# Designing an antibody Fv against translation initiation factor IF-1

The target was translation initiation factor IF-1 from Petrotoga mobilis.

Target sequence: MAKKDVVVMQGYIIEALPNANFKVKLDNGHEILAHISGRMRKNFIKILPGDRVTVEVSVYDLNKGRIVKREKVNKD

Starting Fv, numbered sequentially along each chain: VH: EVQLVQSGAEVKKPGASVKVSCKASGYTITDYAMHWVRQAPGQGLEWIGGILPLFDYIIYRRKFQGRVTMTADTSTSTVYMELSSLRSEDTAVYYCARLGPDDKMYWGQGTLVTVSS VL: DVQVTQSPSSLSASVGDRVTITCRSSQSISSFLGRLYLSWYLHKPGKAPQLLIYEASSRASGVPDRFSGSGSGTDFTLTISSLQPEDFATYYCMQLGGGQATFGQGTKVEIK

Structure prediction before any mutation:
């Protein structure tokens, strides 16, 4: 995947949507629609509202992204 | 309804700078990239660069690196392109455009910049 | 940088002719979330470019069905099945890739 095509951001899952789509609030306050990456699907990564995620946001369509990582919760 | 309205025509001497504005209405400019494209007389369309205001992300075509500056003012919904060290070959119609992968693409009316002695 | 080459650079045709214009990219079109980042434009002097085809093959709203796009990878084609008087114009392909928008050099379609 070409790295110049995306901006990497972090954010939180607001809402799970049909077909493995999610509403994500980025750390800059912008809300996007993001699809879970194929790699995460193959590894059975479950995504829930409130999860912290890393997202690749398209530079060509700023309202769209791909969730590439679920951040692990440290303690508690 | 999305509209992109550009500033008026400019006449400049070689070595000067020009700053073209593009006022957007009908959408929030932080949600989309804005591109600048020009066409010199008898030539094709040439991409200059793009700005993504949401991320403070700007990319310029290498040919223009060092001579072009793009900015956005979200409070007035206006994007600017400034081209410095003008030459006669910079004479062109300059367009702002919201370009993307889908059918929601929009162009400004164009701004003629003439560079002559 | 991405390079995009159109052919031919110009052609002469009559009303009713089938016209084919090709666009070749130096890099395979990236598919972010399944999207093909190749578009076709019509451009007439004194007017802003008009979108004809997006995502390589999808016709923009209001564009007559005589216009069609096809292709994948690095090679793409715009076809006008039966040329009309209003179709005499310059045509551009445009690729989004490498963080940039890249236009072909244009194809001028003139009356024979």
């Amino acid at each position: 995947m070409a790295k110049k095509d995306v901006v990497v951001m972090q954010g939180y899952i607001i809402e799970a949507l049909p077909n493995a789509n999610f509403k994500v609030k980025l750390d800059n306050g912008h809300e996007i629609l993001a699809h879970i990456s194929g790699r995460m699907r193959k590894n059975f990564i479950k995504i829930l509202p409130g999860d912290r995620v890393t997202v690749e946001v398209s530079v060509y369509d700023l309202n769209k992204g791909r969730i590439v990582k679920r951040e692990k919760v440290n303690k508690d | 309804e999305v509209q992109l309205v550009q500033s008026g025509a400019e006449v400049k001497k070689p070595g000067a700078s020009v700053k073209v504005s593009c006022k957007a209405s009908g959408y929030t400019i932080t949600d989309y990239a804005m591109h600048w494209v020009r066409q010199a007389p008898g030539q094709g369309l040439e991409w200059i660069g793009g700005i993504l205001p949401l991320f403070d992300y700007i990319i310029y075509r290498r040919k223009f690196q060092g001579r072009v500056t793009m900015t956005a003012d979200t409070s007035t919904s206006t994007v600017y392109m400034e081209l410095s060290s003008l030459r006669s070959e910079d004479t062109a119609v300059y367009y702002c455009a919201r370009l993307g992968p889908d059918d929601k693409m929009y162009w400004g009316q164009g701004t003629l910049v003439t560079v002559s002695s | 940088d991405v390079q995009v080459t159109q052919s031919p650079s110009s052609l002469s045709a009559s009303v009713g002719d089938r016209v084919t214009i090709t666009c070749r990219s130096s890099q395979s079109i990236s598919s972010f979330l399944g999207r093909l980042y190749l578009s076709w434009y019509l451009h007439k002097p004194g007017k802003a470019p008009q979108l004809l085809i997006y995502e390589a093959s999808s016709r923009a709203s209001g564009v007559p069905d005589r216009f069609s796009g096809s292709g994948s990878g690095t090679d793409f084609t715009l076809t006008i099945s039966s040329l009309q008087p209003e179709d005499f114009a310059t045509y551009y392909c445009m690729q989004l890739g490498g963080g940039q928008a890249t236009f072909g050099q244009g194809t001028k379609v003139e009356i024979k």

All structures and binding outcomes described here were computed, not measured.

## Mutant 1

Heavy-chain glycine 100, which grazed target Tyr60 from CDR-H3, was changed to serine. Following this mutation, the complex showed essentially unchanged predicted binding. Serine also only grazed Tyr60, apparently adding little, and the starting design was retained.

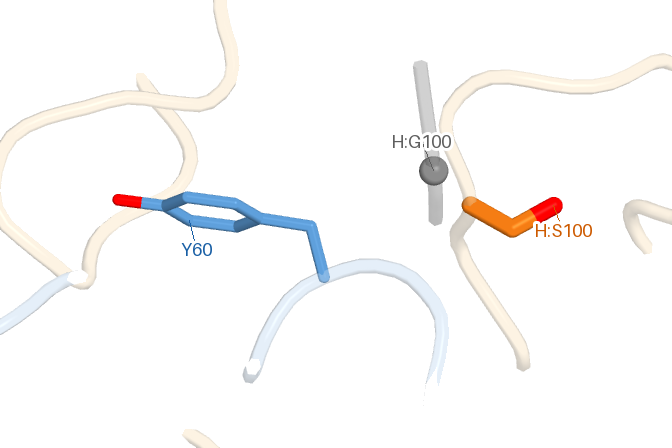
Heavy-chain glycine 100 to serine beside target Tyr60, with the old residue gray, the new one orange and the target blue. Throughout, dashed lines are the polar contacts of just the one model drawn; the discussion ignores those that don't recur across predictions.

## Mutant 2

Three light-chain mutations came together: leucine 33 to phenylalanine, leucine 38 to phenylalanine and glycine 98 to asparagine. Leu33 had brushed target His35, Lys64, Gly65 and Arg66, Leu38 had no stable contact, and Gly98 made backbone hydrogen bonds to target Asp5 and Tyr60.

The triple mutant was predicted to bind the target better and became the best design so far. Phe33 packed against target His35 and Lys64, while Phe38 and Asn98 behaved like their predecessors. Heavy-chain Asp102 also no longer sat near the like charge of target Asp61. The broad ring at position 33 may have helped, but no mutation was tested alone.

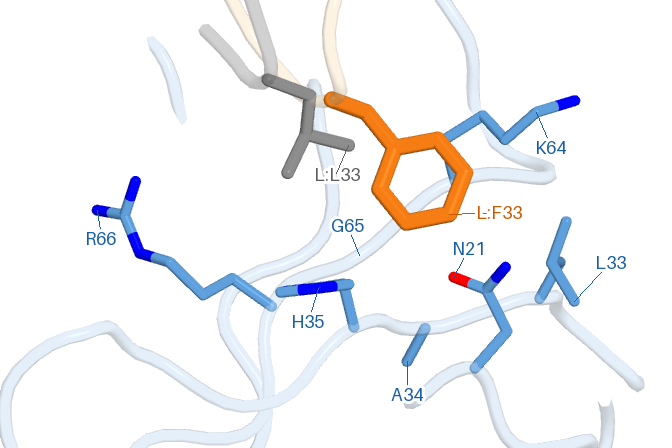
Light-chain leucine 33 to phenylalanine, with target residues including His35, Lys64, Gly65 and Arg66.

## Mutant 3

Light-chain arginine 35 to lysine altered a CDR-L1 residue that formed a salt bridge with target Asp61 but lay near positively charged target Lys64. With lysine in place, the binder was expected to bind about as before, and arginine stayed. Lysine made no lasting contact, so the lost attraction and relieved repulsion may have cancelled.

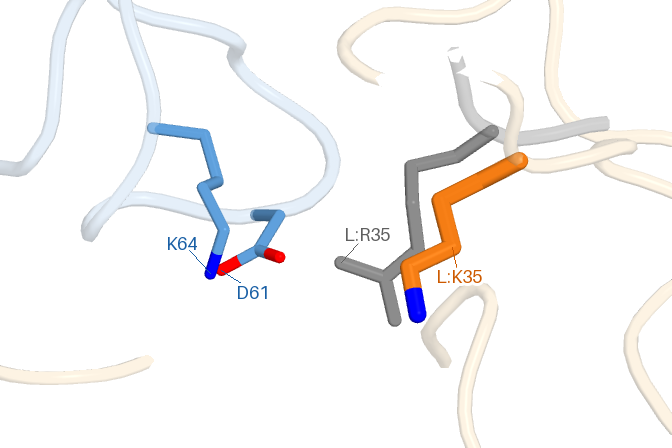
Light-chain arginine 35 to lysine, with target Asp61 and Lys64.

## Mutant 4

Heavy-chain aspartate 31 to leucine replaced a CDR-H1 residue that lightly touched target His30, Leu62 and Asn63. This mutant's predicted engagement with the target likely remained steady, and it was not kept. Leucine only skimmed target Leu62, probably burying too little surface to matter, although light-chain Phe32 gained packing on target Tyr60.

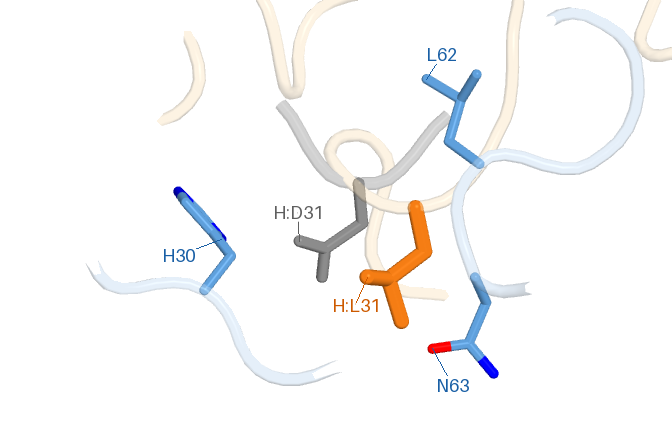
Heavy-chain aspartate 31 to leucine, with target His30, Leu62 and Asn63.

## Mutant 5

Heavy-chain isoleucine 29, a CDR-H1 residue without stable target contact, was changed to leucine. Following this mutation, the complex showed improved predicted binding, and Leu29 was carried forward. Leucine did not engage the target either, though light-chain Phe32 gained packing on target Glu56. A subtle change in loop support was possible, but local contacts did not explain the gain.

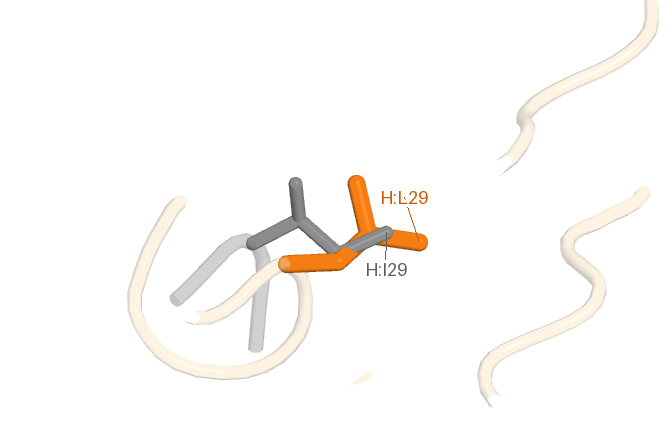
Heavy-chain isoleucine 29 to leucine, with no target residue near enough to draw.

## Mutant 6

Heavy-chain isoleucine 58 to threonine changed a CDR-H2 residue that made no lasting contact with the target. The threonine mutant was predicted to bind worse and was dropped. Threonine likewise stayed off the target, while light-chain Phe33 added packing on target Gly65. A smaller, more polar side chain may have supported CDR-H2 less well.

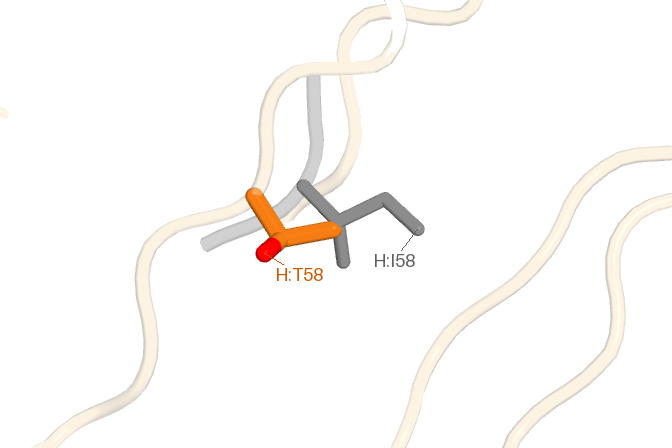
Heavy-chain isoleucine 58 to threonine, with no target residue close enough to show.

## Mutant 7

Heavy-chain tyrosine 32 to valine removed a CDR-H1 ring that just reached target Leu62. Once valine was introduced, the modelled binder held the target much as before, and tyrosine was retained. Valine kept the same glancing contact, suggesting that the ring contributed little. Added packing elsewhere, including heavy-chain Phe55 on target His30, brought no clear benefit.

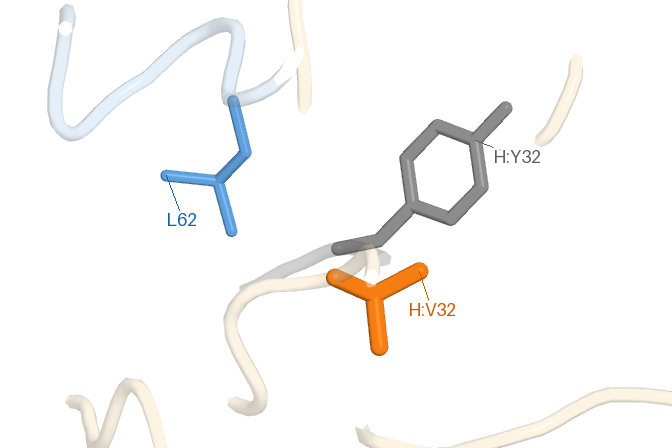
Heavy-chain tyrosine 32 to valine beside target Leu62.

## Mutant 8

This mutant combined heavy-chain leucine 52 to methionine with light-chain phenylalanine 33 to valine and glycine 99 to aspartate. Leu52 had rested on target Val59 and Leu62, and Phe33 on target Leu33, Ala34, His35 and Lys64. Gly99 made a backbone hydrogen bond to target Tyr60.

The mutant's computed engagement likely faded, and it was discarded. Met52 kept the same partners, but Val33 held only target His35. Asp99 added packing on target Lys4 and hydrogen bonding to target Asp5, yet brought its negative charge close to that aspartate. Light-chain Asn98 lost its bond to Tyr60. Reduced packing and repulsion could both have contributed.

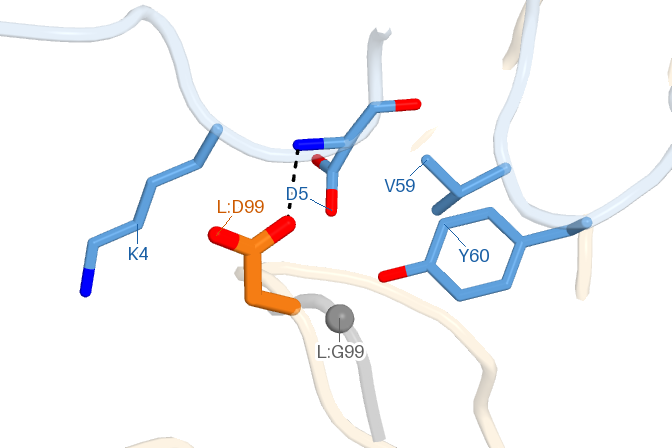
Light-chain glycine 99 to aspartate, with target Lys4, Asp5, Val59 and Tyr60.

## Mutant 9

Heavy-chain glycine 100 to tryptophan and proline 101 to lysine accompanied light-chain asparagine 98 to histidine. Gly100 had grazed target Tyr60, Pro101 lay against target Asp61, and Asn98 made backbone hydrogen bonds to target Asp5 and Tyr60.

Following these mutations, the complex showed severely impaired predicted binding, and none was kept. The contacts did not explain this: Trp100 packed against Tyr60, Lys101 formed a salt bridge with Asp61, and His98 preserved the backbone bonds. Replacing both glycine and proline may have strained CDR-H3, although the cause was not isolated.

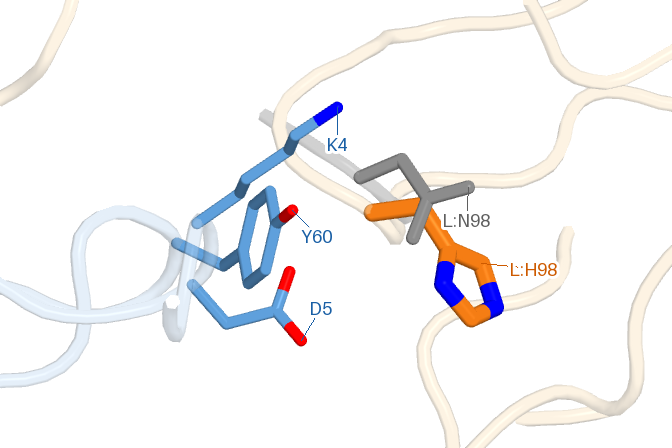
Light-chain asparagine 98 to histidine, with target Lys4, Asp5 and Tyr60.

## Mutant 10

Light-chain arginine 35, still paired with target Asp61 and near target Lys64, was changed to histidine. The histidine mutant bound the target worse in the prediction and was set aside. His35 merely brushed Lys64, and heavy-chain Pro101 lost its packing on Asp61. Since lysine had given up the salt bridge harmlessly, flexibility or positive charge probably mattered more than that particular pairing.

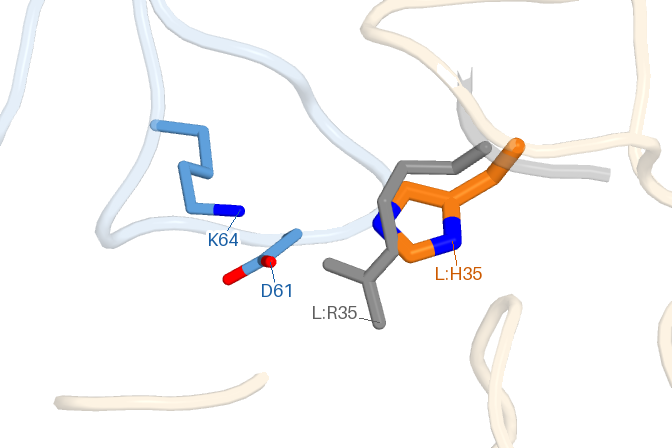
Light-chain arginine 35 to histidine, with target Asp61 and Lys64.

## Mutant 11

Light-chain asparagine 98 to tryptophan enlarged a CDR-L3 residue with backbone hydrogen bonds to target Asp5 and Tyr60. With tryptophan installed, the binder was predicted to bind more loosely, so asparagine stayed. Trp98 kept those bonds and reached target Ala2, but light-chain Phe32 traded target Glu56, Gly65 and Arg66 for Asp5 and Tyr60. The bulky ring may have disturbed how neighbouring CDR-L1 sat.

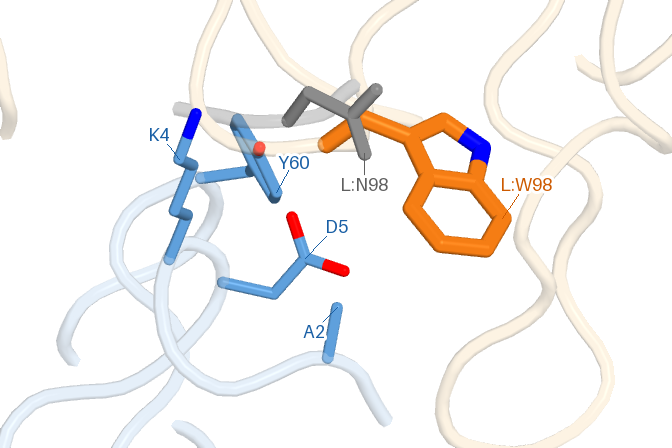
Light-chain asparagine 98 to tryptophan, with target Ala2, Lys4, Asp5 and Tyr60.

## Mutant 12

Heavy-chain leucine 52 to alanine was combined with light-chain leucine 96 to phenylalanine and asparagine 98 to tyrosine. Leu52 had contacted target Val59 and Leu62, Leu96 leaned on target Tyr60, and Asn98 made backbone bonds to target Asp5 and Tyr60.

This mutant's modelled engagement likely weakened, and it was not retained. Ala52 lost Val59, while Phe96 and Tyr98 kept the existing partners. Light-chain Phe32 again left target Glu56, Gly65 and Arg66. Either reduced hydrophobic packing or added CDR-L3 bulk could have been responsible.

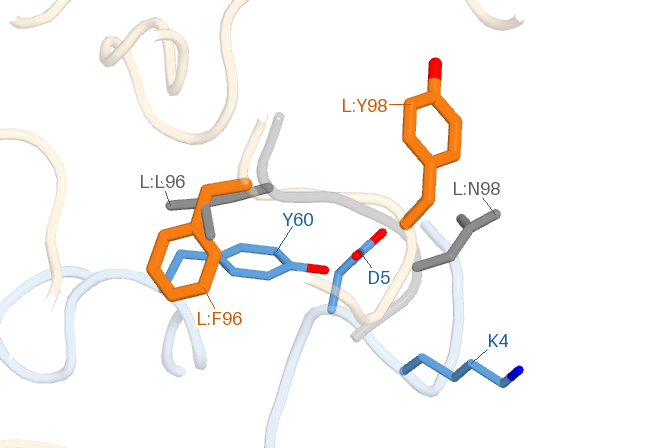
Light-chain asparagine 98 to tyrosine and leucine 96 to phenylalanine, with target Lys4, Asp5 and Tyr60.

## Mutant 13

Light-chain glycine 97, which made a backbone hydrogen bond to target Tyr60, was changed to leucine. Following this mutation, the complex showed impaired computed binding, and glycine remained. The bond survived, but the CDR-L1 phenylalanines shifted contacts and heavy-chain Pro101 came off target Asp61. This turn probably had little room for a large side chain.

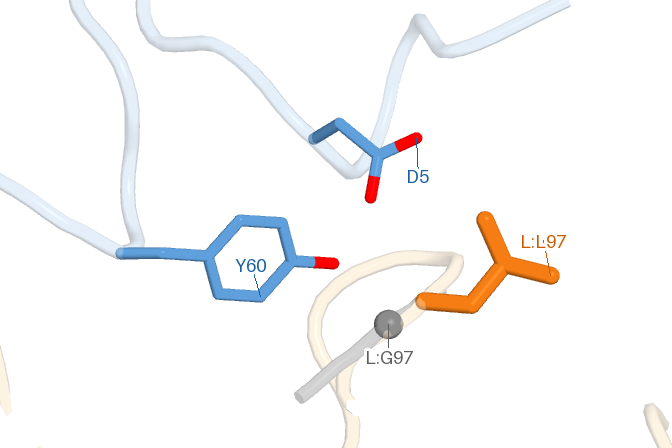
Light-chain glycine 97 to leucine, with target Asp5 and Tyr60.

## Mutant 14

Light-chain phenylalanine 33 to isoleucine replaced the ring lying against target Leu33, Ala34, His35 and Lys64. The isoleucine mutant was predicted to bind worse and was rejected. Ile33 packed only against target Lys64 and Gly65. Like leucine and valine earlier, it seemed unable to span this surface as a flat aromatic ring did.

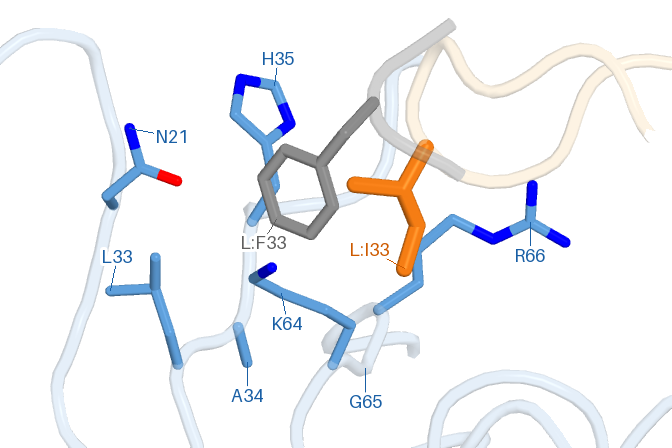
Light-chain phenylalanine 33 to isoleucine, with target residues including Leu33, Ala34, His35, Lys64 and Gly65.

## Mutant 15

Heavy-chain aspartate 103 to glycine changed a CDR-H3 residue with no persistent target contact. Once glycine was in place, the binder was predicted to bind more tightly, making this the best design so far.

Gly103 also stayed off the target, but heavy-chain Leu99 now packed against target Tyr60, and heavy-chain Tyr57 hydrogen-bonded to the backbone of target Lys4. Light-chain Phe32 exchanged target Val6, Glu56 and Gly65 for Asp5. Added flexibility or the removed charge may have let the interface resettle.

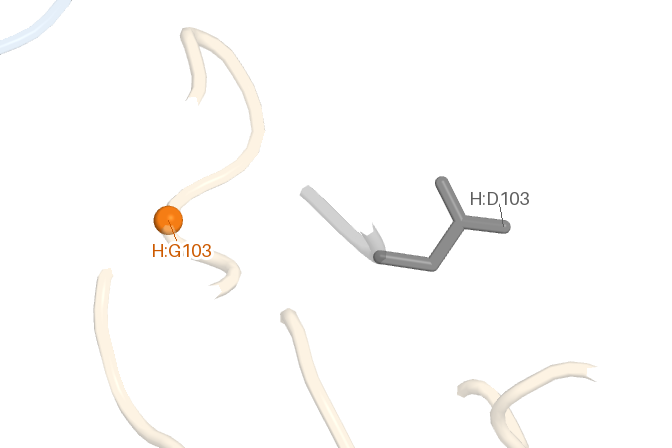
Heavy-chain aspartate 103 to glycine, with the old binder overlaid on the new pose and no target residue near enough to draw.

## Mutant 16

Light-chain arginine 35, by now without a stable target contact, was changed to tyrosine. The mutant's predicted engagement likely faded, so arginine was kept. Tyr35 only grazed target Lys64. CDR-L3 gained backbone bonds to target Asp5, but heavy-chain Tyr57 and Pro101 lost their respective contacts with target Lys4 and Asp61. As with histidine, a ring seemed a poor substitute for a flexible, positive side chain.

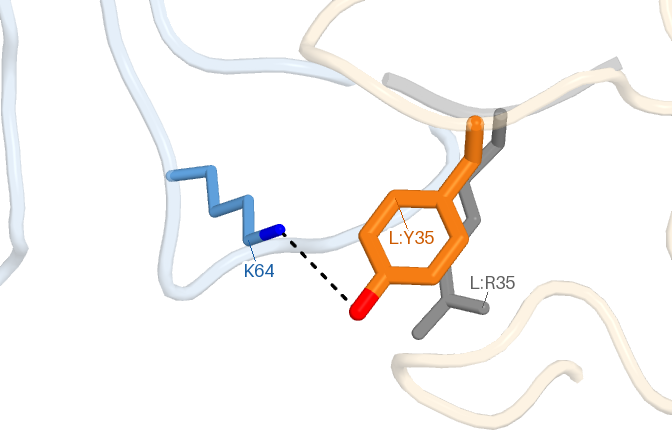
Light-chain arginine 35 to tyrosine beside target Lys64.

## Mutant 17

The light-chain mutations here were phenylalanine 32 to glutamate, asparagine 98 to valine and glutamine 100 to serine. Phe32 had packed against target Asp5, Ser58 and Tyr60. Asn98 made a backbone bond to Tyr60, which Gln100 touched lightly.

Following these mutations, the complex showed impaired predicted binding, and they were dropped. Glu32 replaced the ring's packing with a salt bridge to target Arg66, Val98 bonded to Asp5 instead of Tyr60, and Ser100 remained peripheral. The salt bridge may not have repaid the lost packing, but the effects could not be separated.

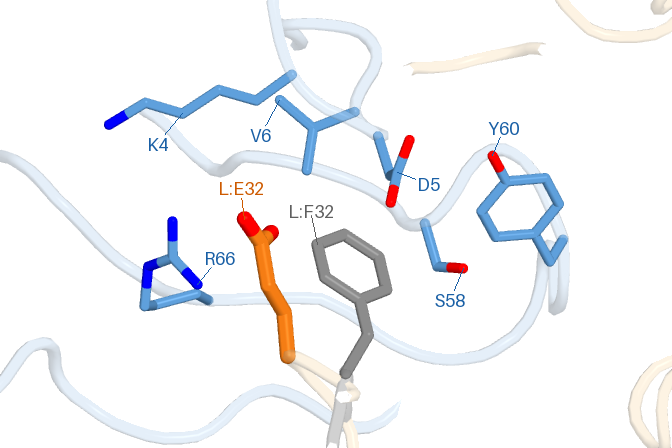
Light-chain phenylalanine 32 to glutamate, with target residues including Asp5, Ser58, Tyr60 and Arg66.

## Mutant 18

Light-chain tyrosine 37 to phenylalanine removed the hydroxyl from a ring resting against target Tyr60. The phenylalanine mutant was computed to bind worse and was not kept. Its ring still met Tyr60, and CDR-L3 gained backbone bonds to target Asp5, while heavy-chain Tyr57 lost its bond to target Lys4. The hydroxyl seemed useful, though its direct contacts did not reveal why.

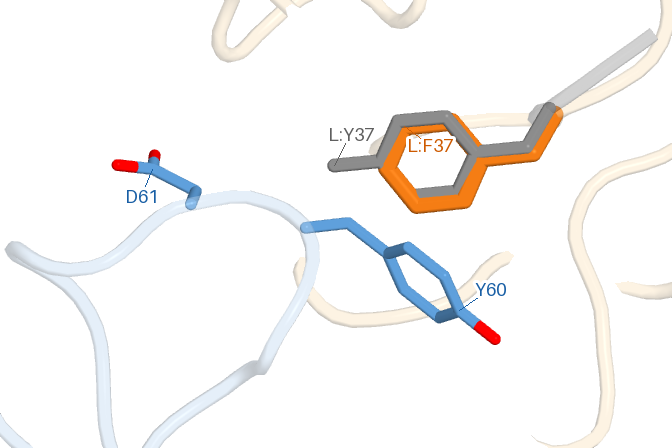
Light-chain tyrosine 37 to phenylalanine, with target Tyr60 and Asp61.

## The final design

Mutant 15 was the best overall, with a confidently modelled interface and far better predicted binding than the start. It carried heavy-chain Leu29 and Gly103 and light-chain Phe33, Phe38 and Asn98.

Final sequence: VH: EVQLVQSGAEVKKPGASVKVSCKASGYTLTDYAMHWVRQAPGQGLEWIGGILPLFDYIIYRRKFQGRVTMTADTSTSTVYMELSSLRSEDTAVYYCARLGPDGKMYWGQGTLVTVSS VL: DVQVTQSPSSLSASVGDRVTITCRSSQSISSFFGRLYFSWYLHKPGKAPQLLIYEASSRASGVPDRFSGSGSGTDFTLTISSLQPEDFATYYCMQLGNGQATFGQGTKVEIK

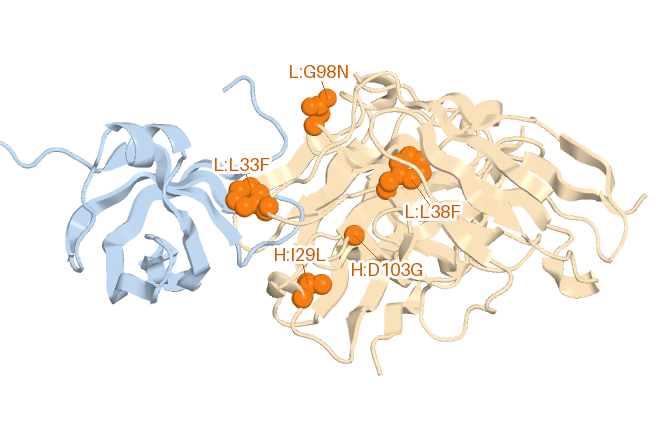
The whole final complex, with the target pale blue, the binder pale orange and side chains that differ from the start as orange spheres.

## What this target wanted from a binder

The predictions favored enclosing target Tyr60 with light-chain Tyr37 and Leu96, heavy-chain Leu99, and backbone hydrogen bonds from light-chain residues 97 to 99. Hydrophobic CDR-H2 residues covered another patch: heavy-chain Leu52 met target Val59 and Leu62, Leu54 met target His30 and Leu62, and Phe55 met target Val7, Met9, Leu26, Val57 and Leu62. Heavy-chain positions 54 and 55 were never varied.

In light-chain CDR-L1, the predictions favored phenylalanine at 33 and probably 32, arginine or lysine at 35, and tyrosine over phenylalanine at 37. Away from direct contact, they favored heavy-chain leucine at 29, isoleucine at 58 and glycine at 103.

They argued against bulky side chains at light-chain 97 and 98 and rings at 35. Combined mutants also cautioned, less firmly, against acidic residues at light-chain 32 or 99 and against replacing heavy-chain Gly100 and Pro101 together, even when new salt bridges or hydrogen bonds appeared.